Side-chain replacements in an antibody Fv against a HicB-like antitoxin

The target is a HicB-like antitoxin domain-containing protein from Sphingomonadaceae.

Target sequence: MTHYIGVVHKDADSSYGIAFPDLPGCFSAGESLAELERNAIEALELFLDGEDVEAFPASDMTDIRAGLPEDDQGAMLMAVPFVRSGGRTVRVNFTVDAATLAAIDAAAKRRKLSRSAFLVSAAHNEMSGAH

Starting heavy chain (HC) and light chain (LC), each numbered sequentially: VH: QVQLQESGPGLVKPSETLSLTCSVSGGSDRRYYWTWIRQPPGKGLEWVGYIGSDGIPIYNPSLKSRITISVAPSKNHFSLELTSMTAADTAVYYCARLDMRQEDGDNYWGQGTLVTVSS VL: DIVMTQSPVSLPVTPGEPASISCNSSQSLTQLNGKINLDWYLQKPGQSPKLMIYLVSDRAFGVPDRFSGSGSGTDFTLKISRVEAEDVGVYYCMQLSHPPFTFGPGTRVDIK

Modelled complex:
Amino acid sequence: MTHYIGVVHKDADSSYGIAFPDLPGCFSAGESLAELERNAIEALELFLDGEDVEAFPASDMTDIRAGLPEDDQGAMLMAVPFVRSGGRTVRVNFTVDAATLAAIDAAAKRRKLSRSAFLVSAAHNEMSGAH
Amino acid sequence: QVQLQESGPGLVKPSETLSLTCSVSGGSDRRYYWTWIRQPPGKGLEWVGYIGSDGIPIYNPSLKSRITISVAPSKNHFSLELTSMTAADTAVYYCARLDMRQEDGDNYWGQGTLVTVSS
Amino acid sequence: DIVMTQSPVSLPVTPGEPASISCNSSQSLTQLNGKINLDWYLQKPGQSPKLMIYLVSDRAFGVPDRFSGSGSGTDFTLKISRVEAEDVGVYYCMQLSHPPFTFGPGTRVDIK
Repeated sequence: MTHYIGVVHKDADSSYGIAFPDLPGCFSAGESLAELERNAIEALELFLDGEDVEAFPASDMTDIRAGLPEDDQGAMLMAVPFVRSGGRTVRVNFTVDAATLAAIDAAAKRRKLSRSAFLVSAAHNEMSGAH
Repeated sequence: QVQLQESGPGLVKPSETLSLTCSVSGGSDRRYYWTWIRQPPGKGLEWVGYIGSDGIPIYNPSLKSRITISVAPSKNHFSLELTSMTAADTAVYYCARLDMRQEDGDNYWGQGTLVTVSS
Repeated sequence: DIVMTQSPVSLPVTPGEPASISCNSSQSLTQLNGKINLDWYLQKPGQSPKLMIYLVSDRAFGVPDRFSGSGSGTDFTLKISRVEAEDVGVYYCMQLSHPPFTFGPGTRVDIK
């Protein structure tokens, strides 16, 4: 898990924006810091989709602060996690009873996801401690 | 080959809402950003905002309270709504697909559609 | 907001001669990794803008090598080594380093 340091800006209308100095062109926004954090995670995933993470090394917070323009020296910094999902698809097999599989497929359909995408999403949630 | 085409009304009354759609053909890549740009007749270009595949729009602050940009679930079109139109909003509106990472200069623009605000 | 300025406003040129267009930003466009998101567009009469140069100096697909870009910090230049009739139009610089993204006011290139 890599953390990229985001530089947070607040508009006069209480909106938040974030930019990533290590990822030029990666931006996000939110109406609260909690929303900003969730949206920033999505923005990292969009920006880095299909990329080798080693091409975008993450700087630590001290280096980011030292490199900020004078006007941004007082800005809030946020460490935003990025988790690369393996990068390559591999075929896996598992055994599950038919009723459970039907429930999985019904849940996937409600979220407009494939079976595989639903199962991967559920596994990610469990690994992060979400229930 | 990516192609973009704007559609919507050419005439909008003052105080009404503009609604434009950009149709995208030739594929949709998750890493590109769906953008609106406008140009008043005889004047320069103004960035309106964009939306990425993450569904999170970034708006020009000068227009933020009046803009909604959205992308269809199918990713084959995206839209602009701009409320409370005035004469100052008369412009050619362009949709574009920009590569915000700027790795290969892969930018595509629609032909533009003139929107006139008149009573 | 980063203000972009361009000079000259109008540039009449003789075919076959060089042309140079300046673009300046109100603050540095240099990112932490040293990259500068600065583009040049050409808008021919009645057409949408077309990307000519990105990242200060990289030519977009199909752009002739008579077009070159340079610059750093706040000062950027587009050069045309030998102007041709098809190069007529309005040239815009655009910064994509800091939202809101902003364009220069344009430089009109015309044949004398």

Every structure and binding outcome described here is computed rather than measured.

The first candidate carries LC L96N, which is predicted to be tolerated, with binding about equal to that of the template (the best design so far, here the starting Fv). LC Leu96, in CDR-L3, only grazes Phe27 on a strand of the target, and asparagine does the same. Elsewhere, a like-charge approach between HC Glu103 and target Glu51 disappears without evident benefit. The leucine seems to bury too little against the target for a polar substitute to matter, and the template is unchanged.

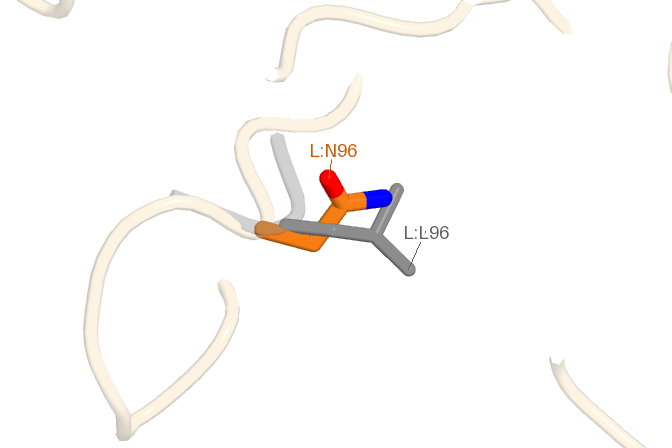
LC L96N, with the old side chain in gray and the new in orange; target residues, blue in these close-ups, are too distant to appear here. In every panel, a dashed line is a polar contact in that particular model; some don't hold up in repeat predictions, and the text doesn't count them.

The replacement LC L32T is predicted to leave binding about the same. In CDR-L1, LC Leu32 lies against target Pro21, in a loop, and Ile64, in a helix. The shorter threonine keeps the proline contact but no longer reaches the isoleucine. This suggests that leucine gains little from its contact with Ile64. The template keeps Leu32.

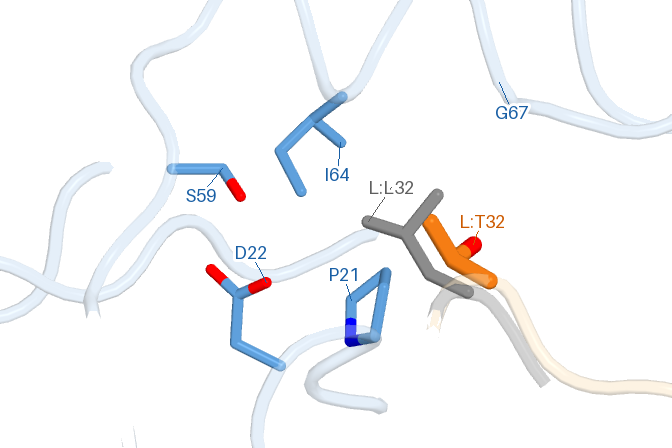
LC L32T with target Pro21, Asp22, Ser59, Ile64 and Gly67.

With LC L96T, predicted binding is essentially unaltered. Threonine, like the leucine it replaces, sits at the very edge of target Phe27. HC Tyr33 picks up a contact with target Gly25, but this brings no clear advantage, and the replacement is not carried forward.

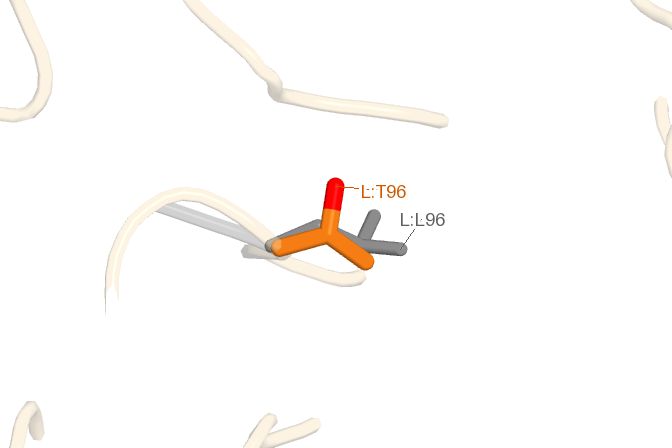
LC L96T, with the old binder laid onto the new pose and no target residue near enough to draw.

LC L96S is predicted to be neutral. Serine has the same glancing contact with target Phe27, and HC Glu103 again loses its proximity to target Glu51. Leucine, asparagine, threonine and serine differ in size and polarity yet perform alike, so this position probably contributes little to recognition. The template stays as it is.

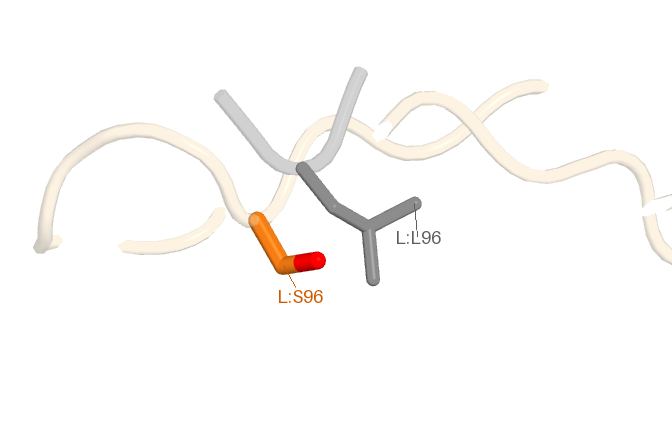
LC L96S, with no target residue close enough to be shown.

A candidate combining HC S53Y and HC D54H is predicted to bind more weakly. In the template, these CDR-H2 residues face the target helix bearing Leu46, which HC Ser53 brushes and HC Asp54 rests against. The candidate yields no reliable model of the complex, so its new contacts cannot be described. Adjacent rings may be too bulky this close to the helix, but that is conjecture, and neither replacement can be blamed individually. Both are discarded.

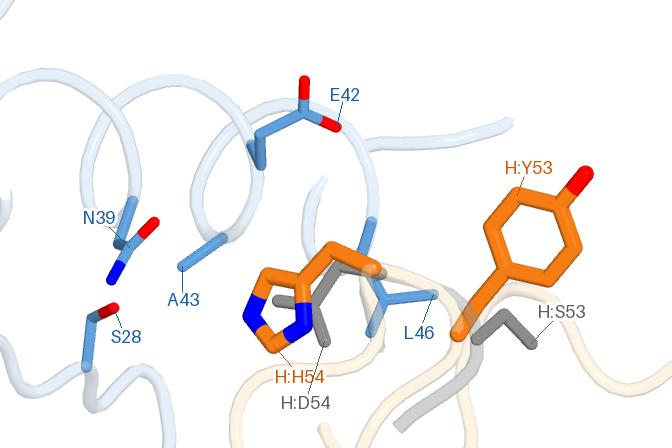
HC S53Y and D54H, laid onto the earlier design's pose, with target Ser28, Asn39, Glu42, Ala43 and Leu46.

Together, HC G52L and LC L32F are predicted to boost binding greatly. HC Gly52, in CDR-H2, has no side chain and hardly meets target Leu46, whereas leucine settles against it. HC Arg30 also gains contact with Leu46. In CDR-L1, phenylalanine retains the contacts of LC Leu32 with target Pro21 and Ile64 and extends to Gly67, where the absence of a side chain can let a flat ring approach the helix.

Both replacements plausibly bury more nonpolar surface. The threonine result suggests that merely reaching Ile64 is worth little, so any benefit from LC Phe32 may come from its broader coverage. Because the two are introduced together, the credit cannot be divided. This candidate becomes the template.

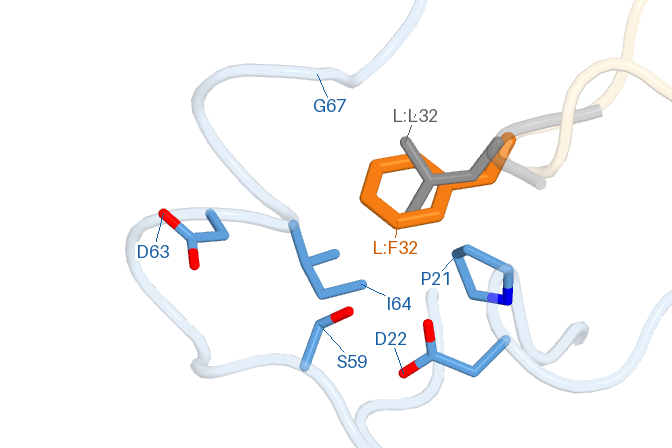
LC L32F with target Pro21, Asp22, Ser59, Asp63, Ile64 and Gly67.

The pair HC Y33T and LC P99T is predicted to be severely damaging. In the current template, HC Tyr33 of CDR-H1 forms a hydrogen bond to the backbone of target Gly25 and leans on Phe27. Threonine also has a hydroxyl group but is much shorter, and it makes no lasting contact with the target. In CDR-L3, threonine preserves the contact of LC Pro99 with Phe27. The lost tyrosine interactions are the more obvious explanation, although a polar group beside Phe27, or a loop freed from proline's constraint, could also contribute. Neither replacement is kept.

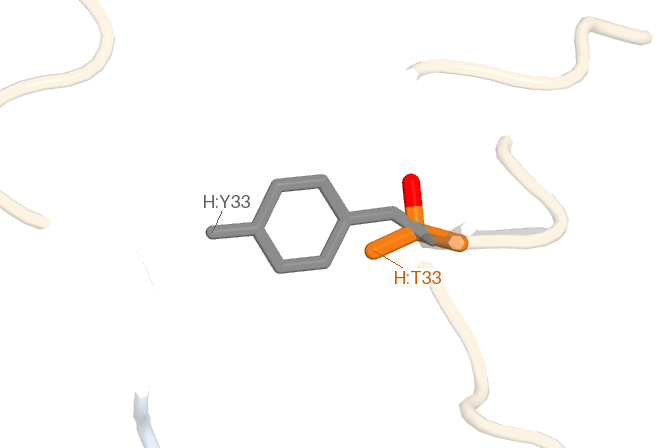
HC Y33T, with the old binder laid onto the new pose and no target residue within drawing range.

HC P57T is predicted to diminish binding. Both proline and threonine at this CDR-H2 position only skim target Ala29. The flanking residues actually gain contacts, HC Ile56 with target Glu42 and HC Ile58 with Ala29, so the contacts do not explain the decline. Proline may help by holding the backbone in a suitable shape, and it remains in the template.

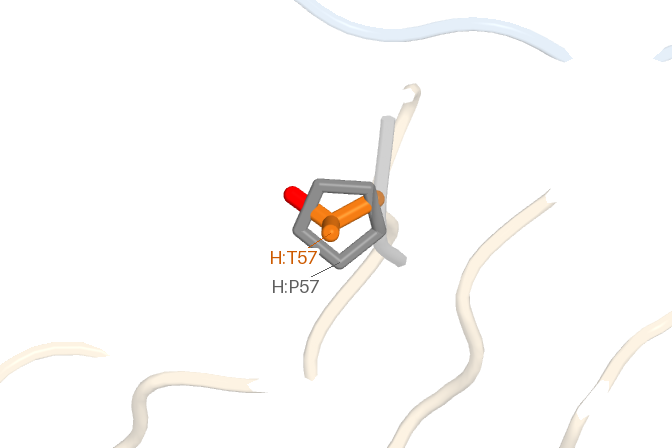
HC P57T, with no target residue near enough to appear.

The candidate bearing HC Y50I is predicted to bind about as well as the template. HC Tyr50, in CDR-H2, has a marginal contact with target Phe27 that isoleucine does not maintain. Meanwhile, HC Tyr33 gains a hydrogen bond to the Phe27 backbone, HC Leu52 meets target Ala43, and HC Met100 meets target Cys26. These adjustments may offset a small loss, or the tyrosine may simply matter little. The replacement is not adopted.

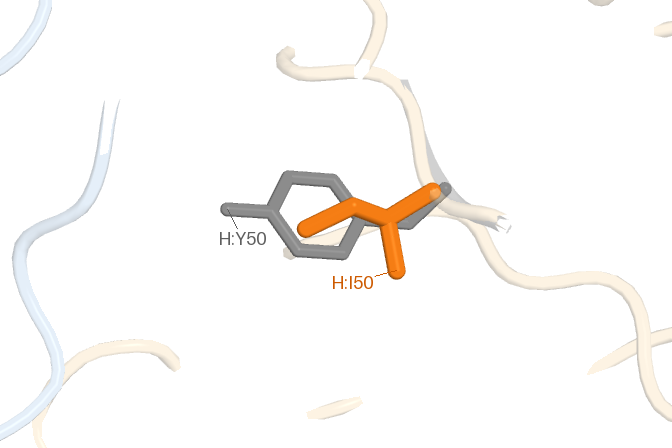
HC Y50I, with the old binder laid onto the new pose and no target residue close enough to draw.

HC R30H is predicted to be tolerated, without improving on the template. HC Arg30, in CDR-H1, lies against target Leu46 and Asp49 and forms a salt bridge with the latter, but it also comes near the positively charged target Arg91. Histidine still touches Leu46 and Asp49 while giving up both the salt bridge and the like-charge approach, and HC Ile58 gains contact with target Ala29. The lost attraction and the relieved repulsion may roughly cancel. The template retains arginine.

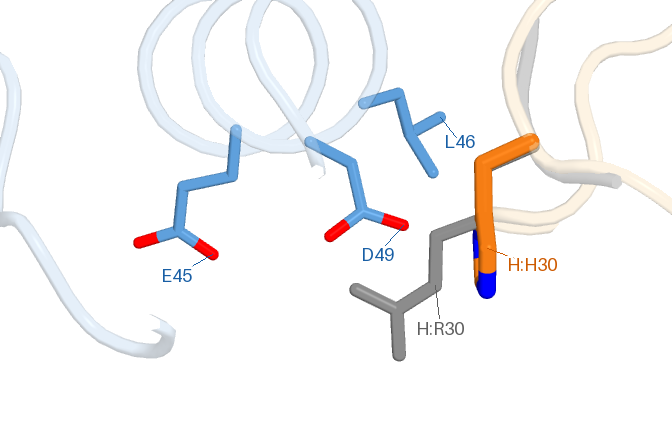
HC R30H with target Glu45, Leu46 and Asp49.

Making the replacement LC Q31F is predicted to be advantageous. LC Gln31, in CDR-L1, rests on Pro24 in a target loop, and phenylalanine takes over that contact. LC Lys35 now reaches Pro24 as well, while HC Arg30 loses its contact with target Leu46. The likely gain lies in the quality of the fit, since an aromatic face complements a proline ring better than a flexible, polar amide does. The candidate becomes the new template.

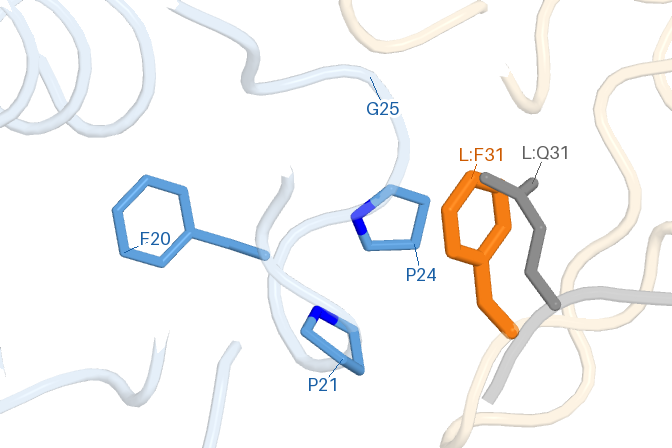
LC Q31F with target Phe20, Pro21, Pro24 and Gly25.

A candidate with LC P99M is predicted to bind more tightly. Proline and methionine at this CDR-L3 position both contact target Phe27, so the identity of the partner does not account for the difference. Methionine is longer and more flexible, and its sulfur-containing side chain may fit the aromatic ring more closely. Threonine also reached Phe27, in a pair predicted to be damaging, which cautions against judging a residue by contact alone. LC Met99 joins the template.

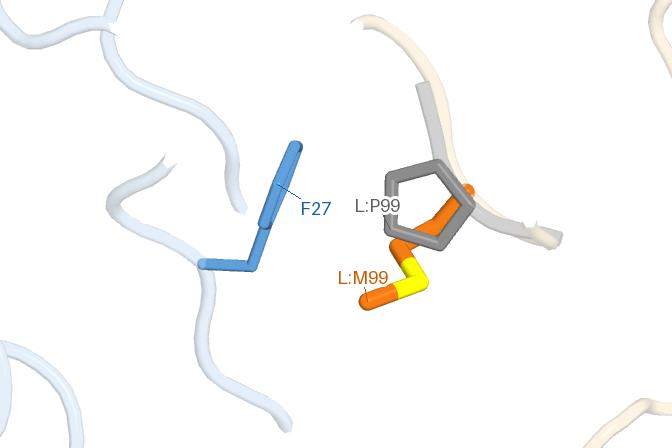
LC P99M with target Phe27.

Combining HC G55R with LC T30S is predicted to diminish binding sharply. Neither HC Gly55, in CDR-H2, nor LC Thr30, in CDR-L1, has a persistent target contact in the template. The serine just grazes target Pro69. The arginine forms a salt bridge with Glu42 on the target helix, and HC Asp54 is no longer close to that like charge. HC Tyr33, Leu52 and Met100 also gain the same contacts seen with HC Y50I.

However, HC Asp54 loses its contact with target Leu46, and HC Ile58 loses target Phe27. Glycine can adopt backbone angles that are difficult for other residues, so removing it may distort CDR-H2 at a cost that the salt bridge cannot repay. An effect of the serine cannot be excluded, and both replacements are dropped.

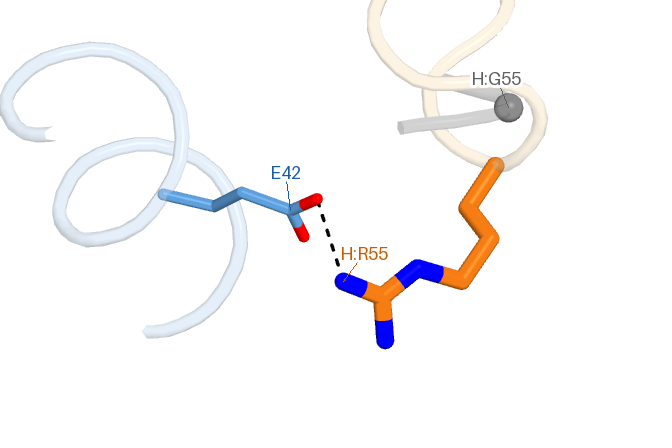
HC G55R with target Glu42.

For LC N37Y, the prediction is much weaker binding. LC Asn37, in CDR-L1, lightly touches target Pro24 and Gly25, and tyrosine presses more fully against Pro24. LC Phe32 acquires contacts with target Val7, Leu68 and Pro69 but loses a backbone-to-backbone hydrogen bond with Pro21. Farther away, HC Arg101 loses its hydrogen bond to the backbone of target Phe47, and HC Glu103 is no longer near target Glu51. Changes across both chains suggest that the large ring wedges the Fv out of its earlier position. The template keeps asparagine.

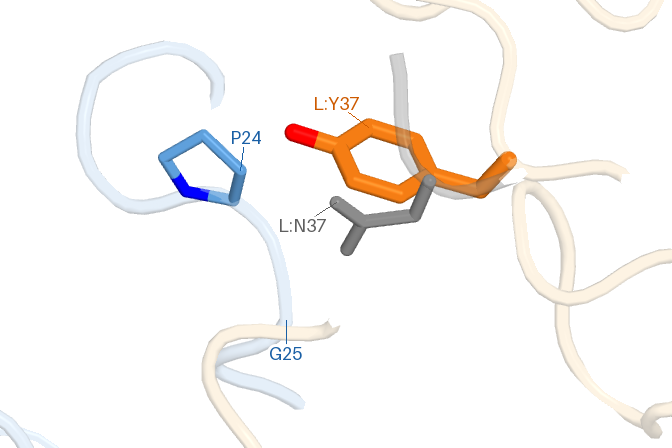
LC N37Y with target Pro24 and Gly25.

HC D104Y together with LC T30S is predicted to be highly damaging. Neither position, in CDR-H3 and CDR-L1 respectively, holds a stable target contact before or after replacement, so the contacts offer no explanation. An indirect effect on loop shape is possible. LC T30S appears in both this pair and the one with HC G55R, but it is never tested alone and its role is unresolved. The template is retained.

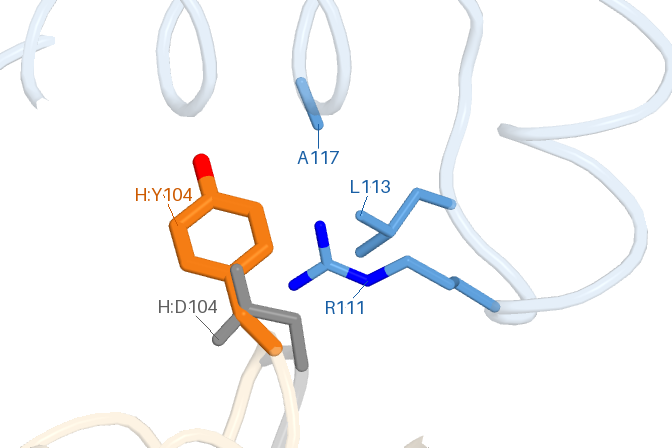
HC D104Y, with the old binder laid onto the new pose, and target Arg111, Leu113 and Ala117.

The best design overall carries HC G52L with LC Q31F, L32F and P99M. It is predicted to bind far more tightly than the starting Fv, and its interface is modelled with confidence.

Final sequences: VH: QVQLQESGPGLVKPSETLSLTCSVSGGSDRRYYWTWIRQPPGKGLEWVGYILSDGIPIYNPSLKSRITISVAPSKNHFSLELTSMTAADTAVYYCARLDMRQEDGDNYWGQGTLVTVSS VL: DIVMTQSPVSLPVTPGEPASISCNSSQSLTFFNGKINLDWYLQKPGQSPKLMIYLVSDRAFGVPDRFSGSGSGTDFTLKISRVEAEDVGVYYCMQLSHMPFTFGPGTRVDIK

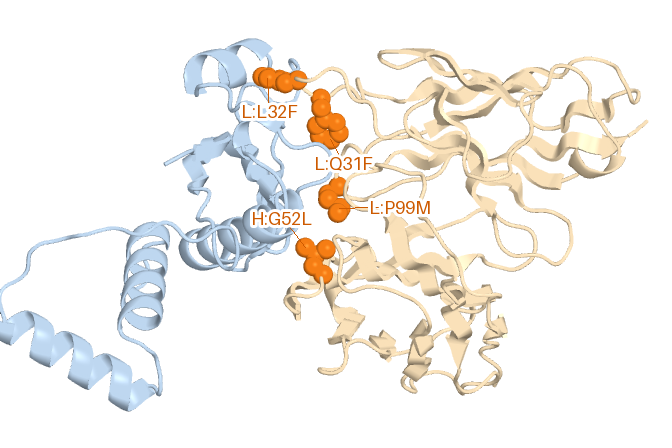
The whole final complex, with the target in pale blue, the binder in pale orange and the side chains that differ from the start as orange spheres.

For this target, the predictions favor nonpolar side chains fitted to three regions. The loop containing target Pro21 and Pro24, with nearby Ile64 and Gly67, suits aromatic rings at LC positions 31 and 32. Target Phe27 suits methionine at LC position 99, alongside LC Phe101 and HC Ile58. The helical surface at target Leu46 and Phe47 accommodates HC Leu52 and Met100. The evidence for LC Phe32 and HC Leu52 applies to them as a pair. Polar contacts complete the modelled interface: HC Tyr33, Arg31 and Arg101 bond to the target backbone at Gly25, Asp49 and Phe47 respectively, while HC Arg101 and Lys64 form salt bridges with target Glu51 and Glu31.

The predictions also favor keeping a small residue at LC position 37 and proline at HC position 57. On the less certain evidence of paired replacements, they discourage shortening HC Tyr33, placing rings at HC positions 53 and 54, or replacing HC Gly55, HC Asp104 or LC Thr30. LC position 96 and HC positions 30 and 50 accept the alternatives tried but gain nothing from them. Added bulk or charge appears worthwhile only where the surrounding contacts and loop shapes can be preserved.